# A nanobody against a bacterial DUF5615 protein, one substitution at a time

The surface this nanobody covered on its target, a bacterial DUF5615 domain-containing protein, had two main parts. One was a helix face running from small residues to long polar and charged ones. The other was a neighbouring loop with its flanking strands.

Target sequence: MKFLVDRCAGHRLAQWLRGQGHDVREATEVSPDPGDQALLRWAVREGRVLVTIDCDFGLLVFHRDEPHAGIVRLPDVPAGQRIALMAQLIERYAADLADRAILTVGTERVRVSRTPRN

Starting nanobody: AVQLQASGGGFVQPGGSLRLSCAASGFTSSGIGMGWFRQAPGKEREFVSYIDFIEDSTYYADSVKGRFTISRDNSKNTVYLQMNSLRAEDTATYYCAKGMILLGRFTQRLVDYWGQGTQVTVSS

A model of the two together, with the target as the first chain:
């Protein structure tokens, strides 16, 4: 699967995803920080699921109808817990991610959302 | 198809110990962990314990902390629940479950596969 990992989602998560055989790019590969909108457009251009902890991507896609290629919104938790969550999401929601869904991890459930695609 | 086989239940006096086992079959790999629920007669099924398969982190209901220990074997296909210092209120049917844990919460909604129950009875 193809991923773009945001700065705050962390390098350790990106490396774990690579170790699982995924095609991974990191926002930290570019300097200066391109900002949220440029990151989202990069993910769309390359067909990558965006992995983030930033709430502002929700604003861009849910309220401003920005295109995306799938998004995983992780909670702000230690890196080991983020990795465990991501492993579980990939296993359980693979079909939804392939369909470019938005996954939002909450305390009681994972919310699966759809928005208009390009 | 994934199957979960729970065993090790039985009758025990208060203060005693039991070890439950849950063997998973029909499944070759997973980042998704396993745990236990229990259900006493007339009560809702409640969370007992969980172990994740990525970091081997363990989680316990407050009512069992310090008395129960969850572990898994090297094959990662079998999970154990060591139950020590058993009390009458631990009497229940115990169910093995496989599913996601979210931020320390393993709820019935998150369970993908249930095992058959095994009865634990703690009585004088």
């Amino acid at each position: 699967m193809k991923f773009l990992v945001d700065r705050c989602a962390g390098h350790r998560l990106a490396q774990w995803l690579r170790g699982q055989g995924h095609d991974v790019r990191e926002a930290t590969e570019v300097s200066p920080d391109p900002g949220d909108q440029a990151l989202l457009r990069w993910a769309v251009r390359e067909g990558r699921v965006l992995v983030t902890i930033d709430c502002d991507f929700g604003l861009l896609v849910f309220h401003r109808d920005e295109p995306h290629a799938g998004i995983v919104r992780l909670p702000d938790v230690p890196a080991g817990q983020r990795i465990a969550l991501m492993a579980q999401l990939i296993e359980r929601y693979a079909a939804d991610l392939a369909d470019r869904a938005i996954l939002t991890v909450g305390t009681e459930r994972v919310r699966v959302s759809r928005t208009p695609r390009n | 198809a994934v199957q979960l086989q729970a065993s090790g239940g039985g009758f025990v006096q208060p203060g005693g110990s039991l070890r439950l086992s849950c063997a998973a079959s029909g499944f070759t790999s997973s980042g998704i962990g396993m745990g236990w629920f229990r259900q006493a007669p007339g009560k809702e099924r409640e969370f007992v314990s969980y172990i994740d398969f990525i970091e081997d982190s363990t989680y316990y209901a407050d009512s069992v902390k310090g008395r129960f220990t969850i572990s898994r074997d090297n094959s990662k296909n079998t999970v154990y629940l060591q139950m020590n210092s058993l009390r009458a209120e631990d009497t229940a049917t115990y169910y093995c479950a496989k599913g996601m844990i979210l931020l320390g919460r393993f709820t019935q909604r998150l369970v993908d596969y249930w095992g058959q129950g095994t009865q634990v009875t703690v009585s004088s």

All structures and binding outcomes here were computed, and none was tested by experiment. Residues are numbered sequentially along each chain, without an antibody numbering scheme.

In the starting model, the binder's CDR1 lay against target Gln88 and Glu91, and CDR2 against Gly80, Ala84 and Ala87. CDR3 stretched from the helix near Arg92 across to the Thr107 to Val110 segment. Each candidate was made from the running best and compared with it.

## 1. I101P

I101P — predicted call: far worse. In CDR3, Ile101 had made a backbone hydrogen bond to target Gln88, and with proline there the nanobody could not be placed reliably. Proline has no amide hydrogen and restricts the backbone, so it may have broken that bond or bent the loop.

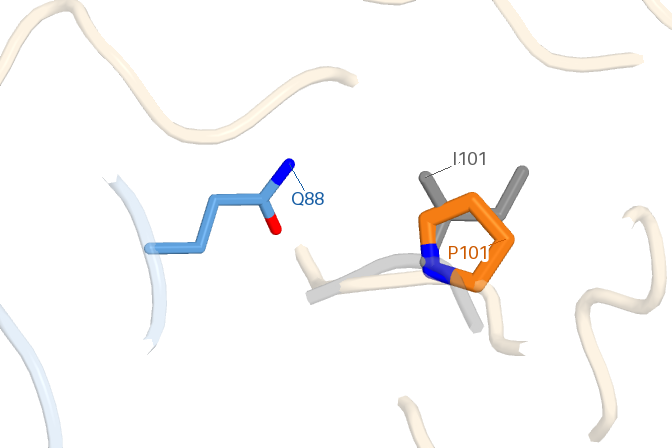
I101P beside target Gln88, with the old side chain in gray, the new one in orange and the target in blue. In every panel, a dashed line is a polar contact in that particular model; the text follows the consensus of the predictions, so the two can differ.

## 2. L102Q

What L102Q did to predicted binding was weaken it sharply. Leu102 in CDR3 had rested against target Arg109 and Val110, whereas the glutamine version gave no trustworthy complex. A polar amide was probably a poor substitute for leucine's hydrophobic surface.

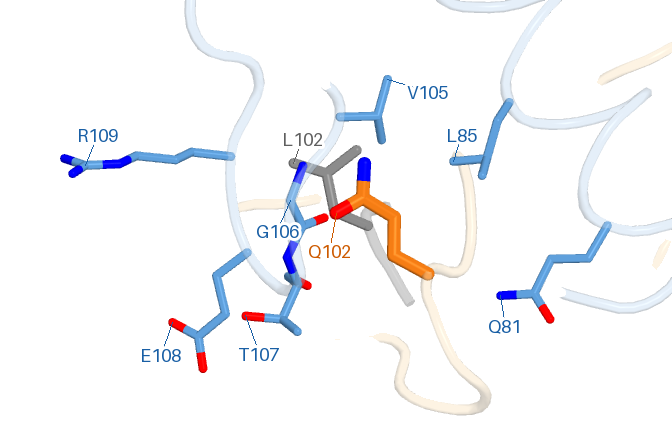
L102Q with target Gln81, Leu85 and Val105 through Arg109.

## 3. L110Y

Think of L110Y as a large upgrade to predicted binding. Leu110 in CDR3 had only grazed target Arg92 and Glu108. Tyrosine lay against target Arg92 and Arg109 and hydrogen-bonded to the backbone of target Val110, although binder Met100 lost contact with target Leu89. An aromatic ring suits arginine's long, flat-ended side chain, and the hydroxyl can reach a backbone partner, so both plausibly helped. This candidate became the running best.

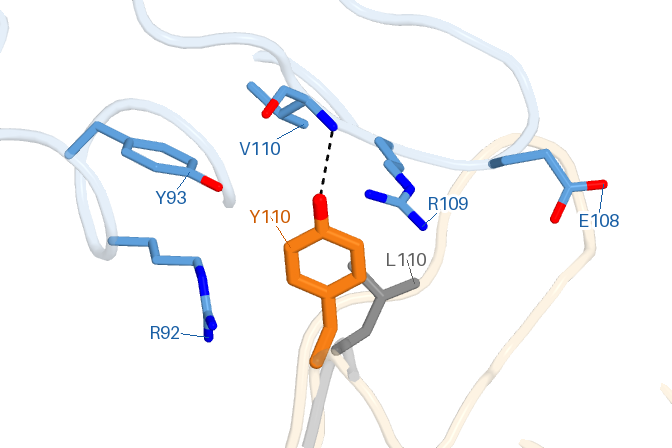
L110Y among target Arg92, Tyr93, Glu108, Arg109 and Val110.

## 4. E55Y

For E55Y, the computed call was better. Glu55 in CDR2 had formed a salt bridge with target Arg12 and touched Gly80. Tyrosine gave up the bridge and covered both Gly80 and Ala84. Such small residues leave a flat patch on a helix, where a ring may have been worth more than the charge pair. Tyr55 was carried forward alongside Tyr110.

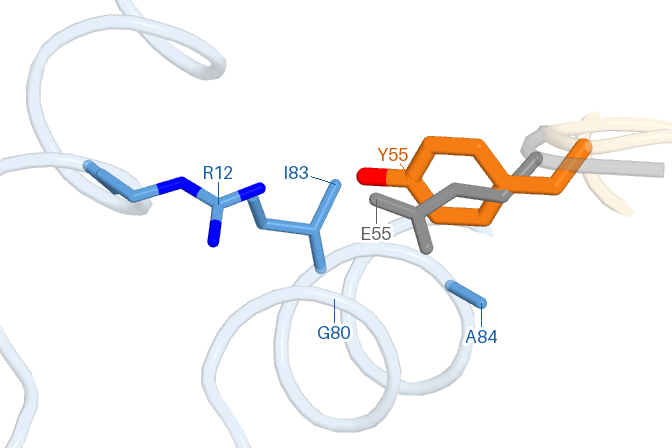
E55Y near target Arg12, Gly80, Ile83 and Ala84.

## 5. S30A

What S30A did to modelled binding was leave it about as it was. Ser30 in CDR1 had hydrogen-bonded to target Glu91, which alanine hardly reached, and binder Arg109 also came away from target Arg109. The hydrogen bond apparently contributed little. With nothing gained, the running best kept serine.

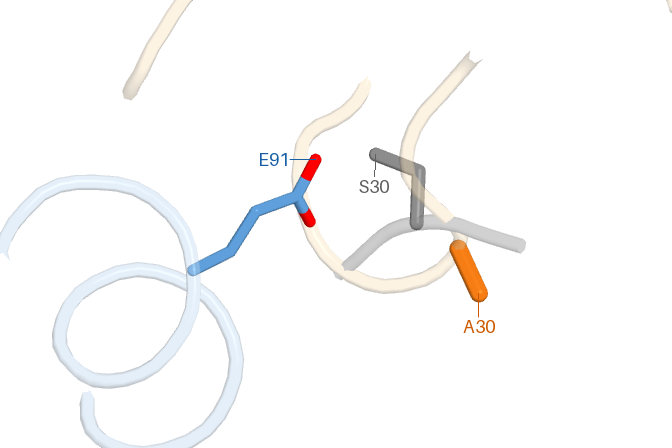
S30A next to target Glu91.

## 6. R109D

Think of R109D as neutral for predicted binding. The binder's Arg109, in CDR3, had leaned on the target's Arg109, putting like charges close together. Aspartate removed both the repulsion and the packing, and only skimmed target Arg92. Those effects may have cancelled, or each may have been small. The substitution was not kept.

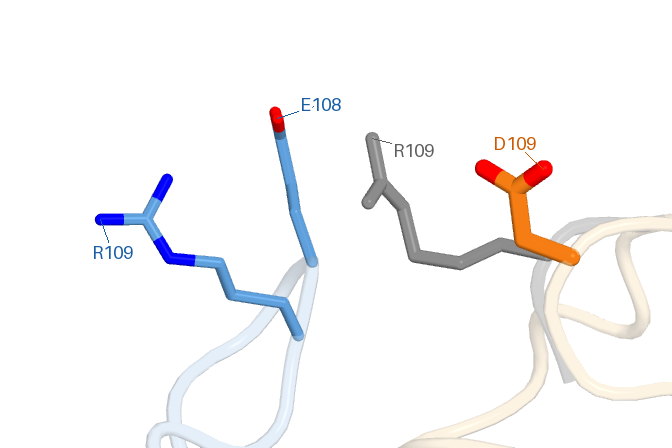
Binder R109D near target Glu108 and Arg109.

## 7. Y110R

Y110R — modelled call: far worse. Binder Tyr110 had contacted target Arg92 and Arg109, with hydrogen bonds from its own backbone to Arg92 and to the backbone of target Val110. Arginine replaced all this with a hydrogen bond to target Tyr93. Elsewhere, binder Tyr55 gained contact with target Ile83, and the Arg109 residues of the two chains parted. Losing the ring while adding positive charge beside target arginines was the likely problem.

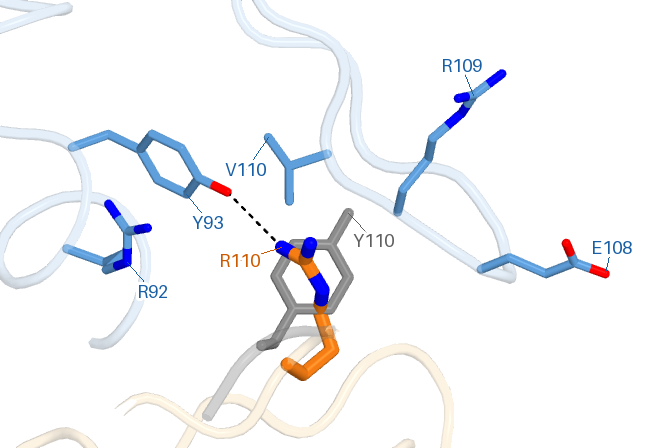
Y110R with target Arg92, Tyr93, Arg109 and Val110.

## 8. Y110F

What Y110F did to predicted binding was weaken it. Phenylalanine still lay against target Arg92 and Arg109, but the hydrogen bonds from this position to target Val110 and Arg92 were gone. Nearby contacts shifted too, with binder Met100 trading target Tyr93 for Leu89. Because the two side chains differ only by a hydroxyl, the comparison suggested that this group mattered, probably through its bond to the Val110 backbone.

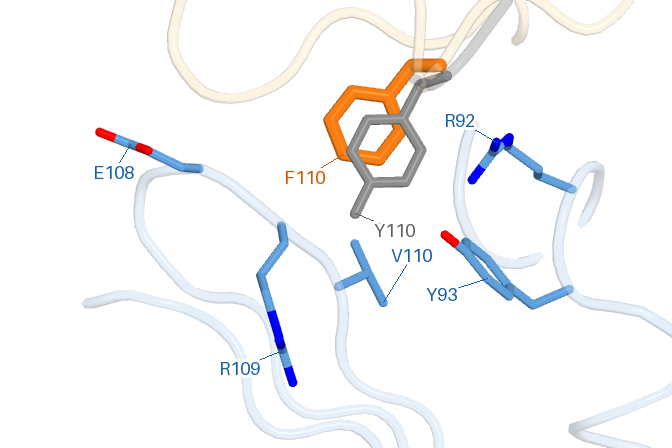
Y110F amid target Arg92, Tyr93, Arg109 and Val110.

## 9. Y110L

Think of Y110L as a downgrade to computed binding. Restoring the starting leucine, now with Tyr55 present, exchanged tyrosine's packing and hydrogen bonds for glancing contact with target Glu108 and Arg109. Binder Tyr55 picked up a hydrogen bond to the backbone of target Gly80, which evidently did not compensate. The direction agreed with candidate 3, though the gap was smaller, and Tyr110 stayed.

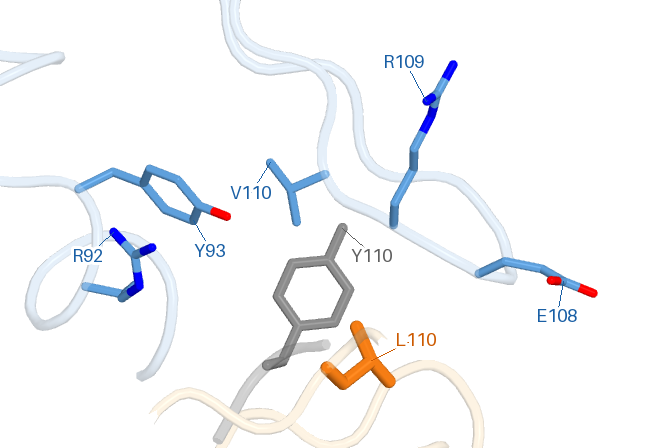
Y110L beside target Arg92, Glu108, Arg109 and Val110.

## 10. Y50D

On Y50D, the predicted call was far worse. Tyr50 in CDR2 had only brushed target Gln88, yet aspartate left the nanobody without a dependable placement. The contacts did not explain a loss this large. The ring may have supported the binder's own loops, a job poorly suited to a small charged residue.

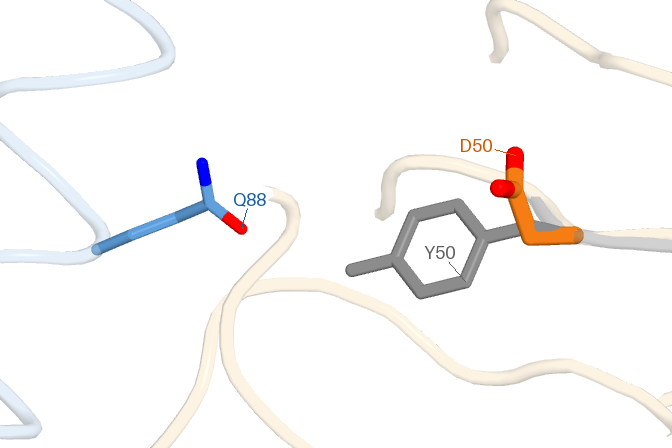
Y50D, laid onto the earlier design's pose, near target Gln88.

## 11. Y55S

What Y55S did to expected binding was weaken it. Tyr55 had covered target Gly80 and Ala84, while serine held no lasting contact with the target. Serine offers a hydroxyl without the ring's reach or breadth. Together with the glutamate comparison, this pointed to coverage of the helix as tyrosine's advantage.

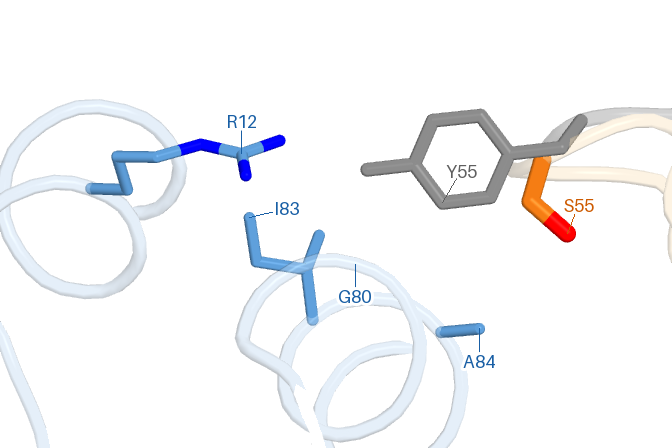
Y55S with target Arg12, Gly80, Ile83 and Ala84.

## 12. L103V

Think of L103V as a steep downgrade to predicted binding. Leu103 in CDR3 had nestled against target Pro75 and Thr107, and with valine no convincing binding mode emerged. Valine is also hydrophobic, but it is shorter and branches next to the backbone, so reach or loop shape probably mattered here.

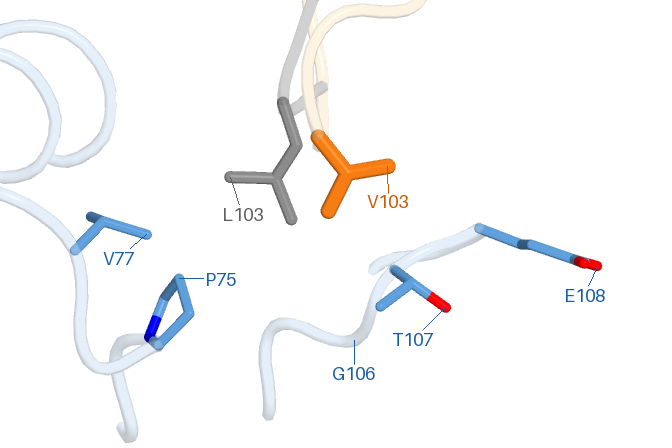
L103V, superimposed on the earlier design's pose, with target Pro75, Val77 and Thr107.

## 13. S30L

S30L — computed call: far worse. Leucine lost serine's hydrogen bond and scarcely met target Glu91, while binder Tyr55 gained contact with target Ile83. Alanine had lost the same bond harmlessly, so that loss was an unlikely cause. Leucine's hydrophobic bulk may have fitted badly in this polar spot, though the contacts did not settle it.

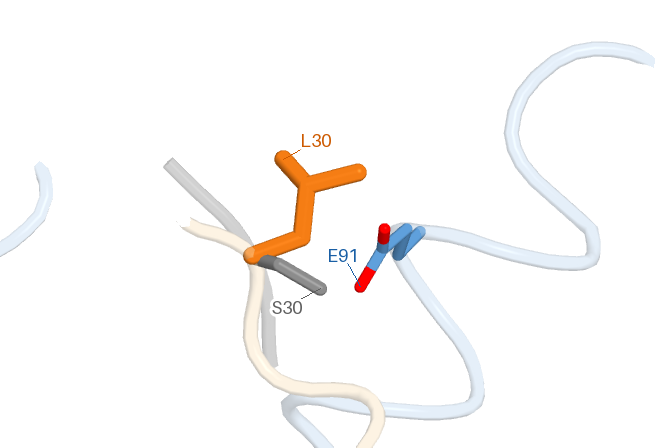
S30L beside target Glu91.

## 14. L102H

What L102H did to modelled binding was weaken it greatly. In the running best, Leu102 sat against target Glu108, Arg109 and Val110, but with histidine the complex could not be modelled with confidence. Glutamine had fared similarly, suggesting that the site preferred a nonpolar, leucine-shaped side chain despite the charged residues nearby.

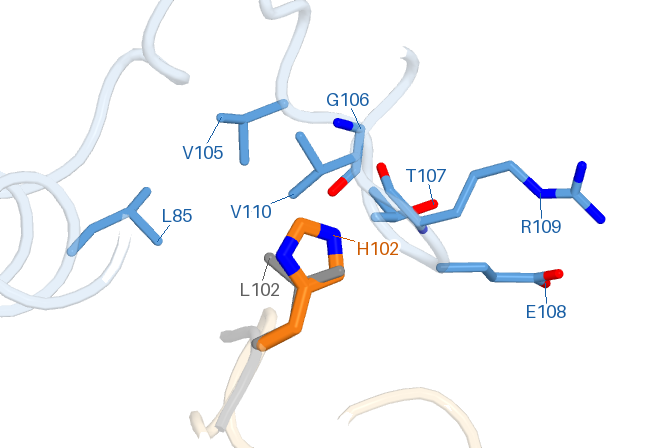
L102H, placed on the earlier design's pose, with target Leu85 and Val105 through Val110.

## 15. G99S

Think of G99S as a major downgrade to predicted binding. Gly99 in CDR3 had made only marginal contact with target Gln88, yet serine left the docking uncertain. Lost contacts could not account for that. The loop may have needed glycine's backbone freedom, or there may have been no room for a side chain.

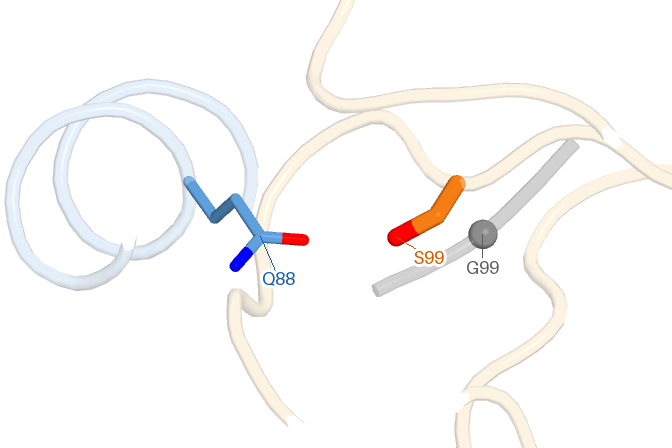
G99S, overlaid on the earlier design's pose, next to target Gln88.

## 16. D112S

For D112S, the modelled call was no real difference. Asp112 in CDR3 had formed a salt bridge with target Arg92, and serine hydrogen-bonded to the same residue. A small polar partner seemed sufficient, with or without the charge. The running best retained aspartate.

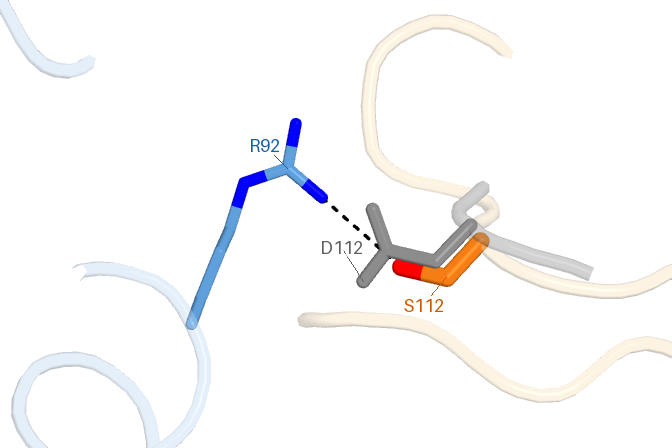
D112S with target Arg92.

## 17. G31N

What G31N did to predicted binding was strengthen it. In CDR1, asparagine kept glycine's backbone hydrogen bond to target Glu91 and added packing against target Ala87. Filling that space over the helix plausibly explained the gain, which came even though binder Tyr110 lost its backbone hydrogen bond to target Arg92. Asn31 joined Tyr55 and Tyr110 in the running best.

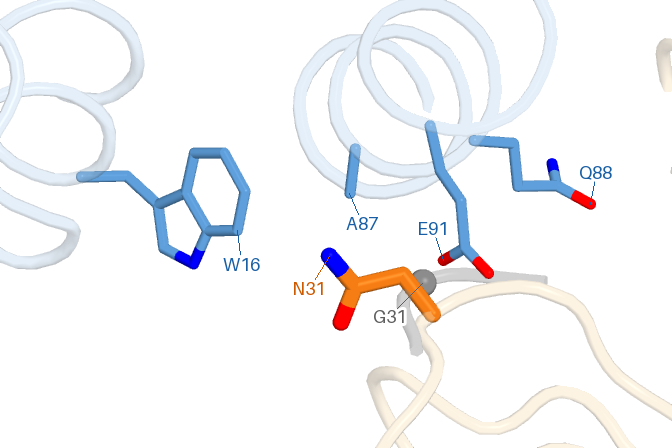
G31N among target Trp16, Ala87, Gln88 and Glu91.

## 18. D112W

Think of D112W as a large downgrade to computed binding. Tryptophan replaced the salt bridge to target Arg92 with packing, while binder Met100 and Tyr110 both lost their packing against that arginine. Since serine had been tolerated, the missing charge was probably not to blame. More likely, the bulky ring disturbed the arrangement around Arg92, and the substitution was dropped.

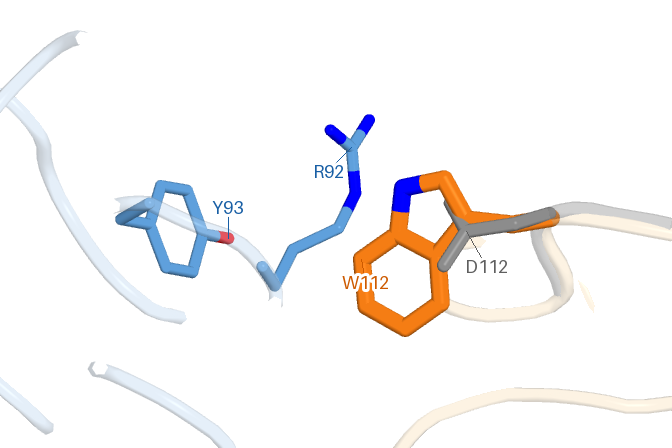
D112W near target Arg92 and Tyr93.

## The best design and what this target wants

Candidate 17 was the best overall. It carried G31N, E55Y and L110Y, had a confidently modelled interface, and was predicted to bind far better than the start.

Final sequence: AVQLQASGGGFVQPGGSLRLSCAASGFTSSNIGMGWFRQAPGKEREFVSYIDFIYDSTYYADSVKGRFTISRDNSKNTVYLQMNSLRAEDTATYYCAKGMILLGRFTQRYVDYWGQGTQVTVSS

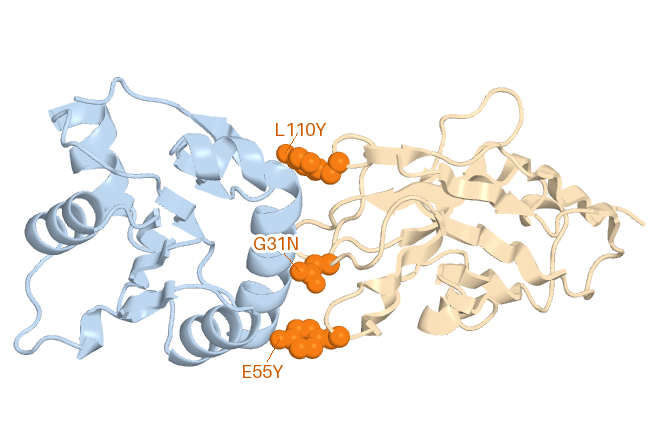
The whole final complex, with the target in pale blue, the binder in pale orange and the side chains changed by G31N, E55Y and L110Y as orange spheres.

The predictions favored an interface anchored by CDR3. Binder position 110 did best as tyrosine, with its ring against target Arg92 and Arg109 and a hydrogen bond to the target's Val110 backbone. Positions 102 and 103 favored leucine against the target's loops, while Ile101 supplied a backbone hydrogen bond to target Gln88. Position 112 suited a small polar partner for target Arg92, either aspartate or serine.

Along the helix, the predictions favored covering the target's small residues, with an aromatic ring at binder position 55 over Gly80 and Ala84, and asparagine at 31 against Ala87. Binder Ile32, Ile54 and Met100 also lay on this helix, but they were never varied. Binder position 30 accepted serine or alanine, and 109 accepted either charge.

The models disfavored proline at binder position 101, polar residues at 102, the shorter valine at 103, arginine at 110, and bulk at 30 or 112. They also favored keeping binder Tyr50 and Gly99, where a substitution was very costly even though neither residue made much contact with the target.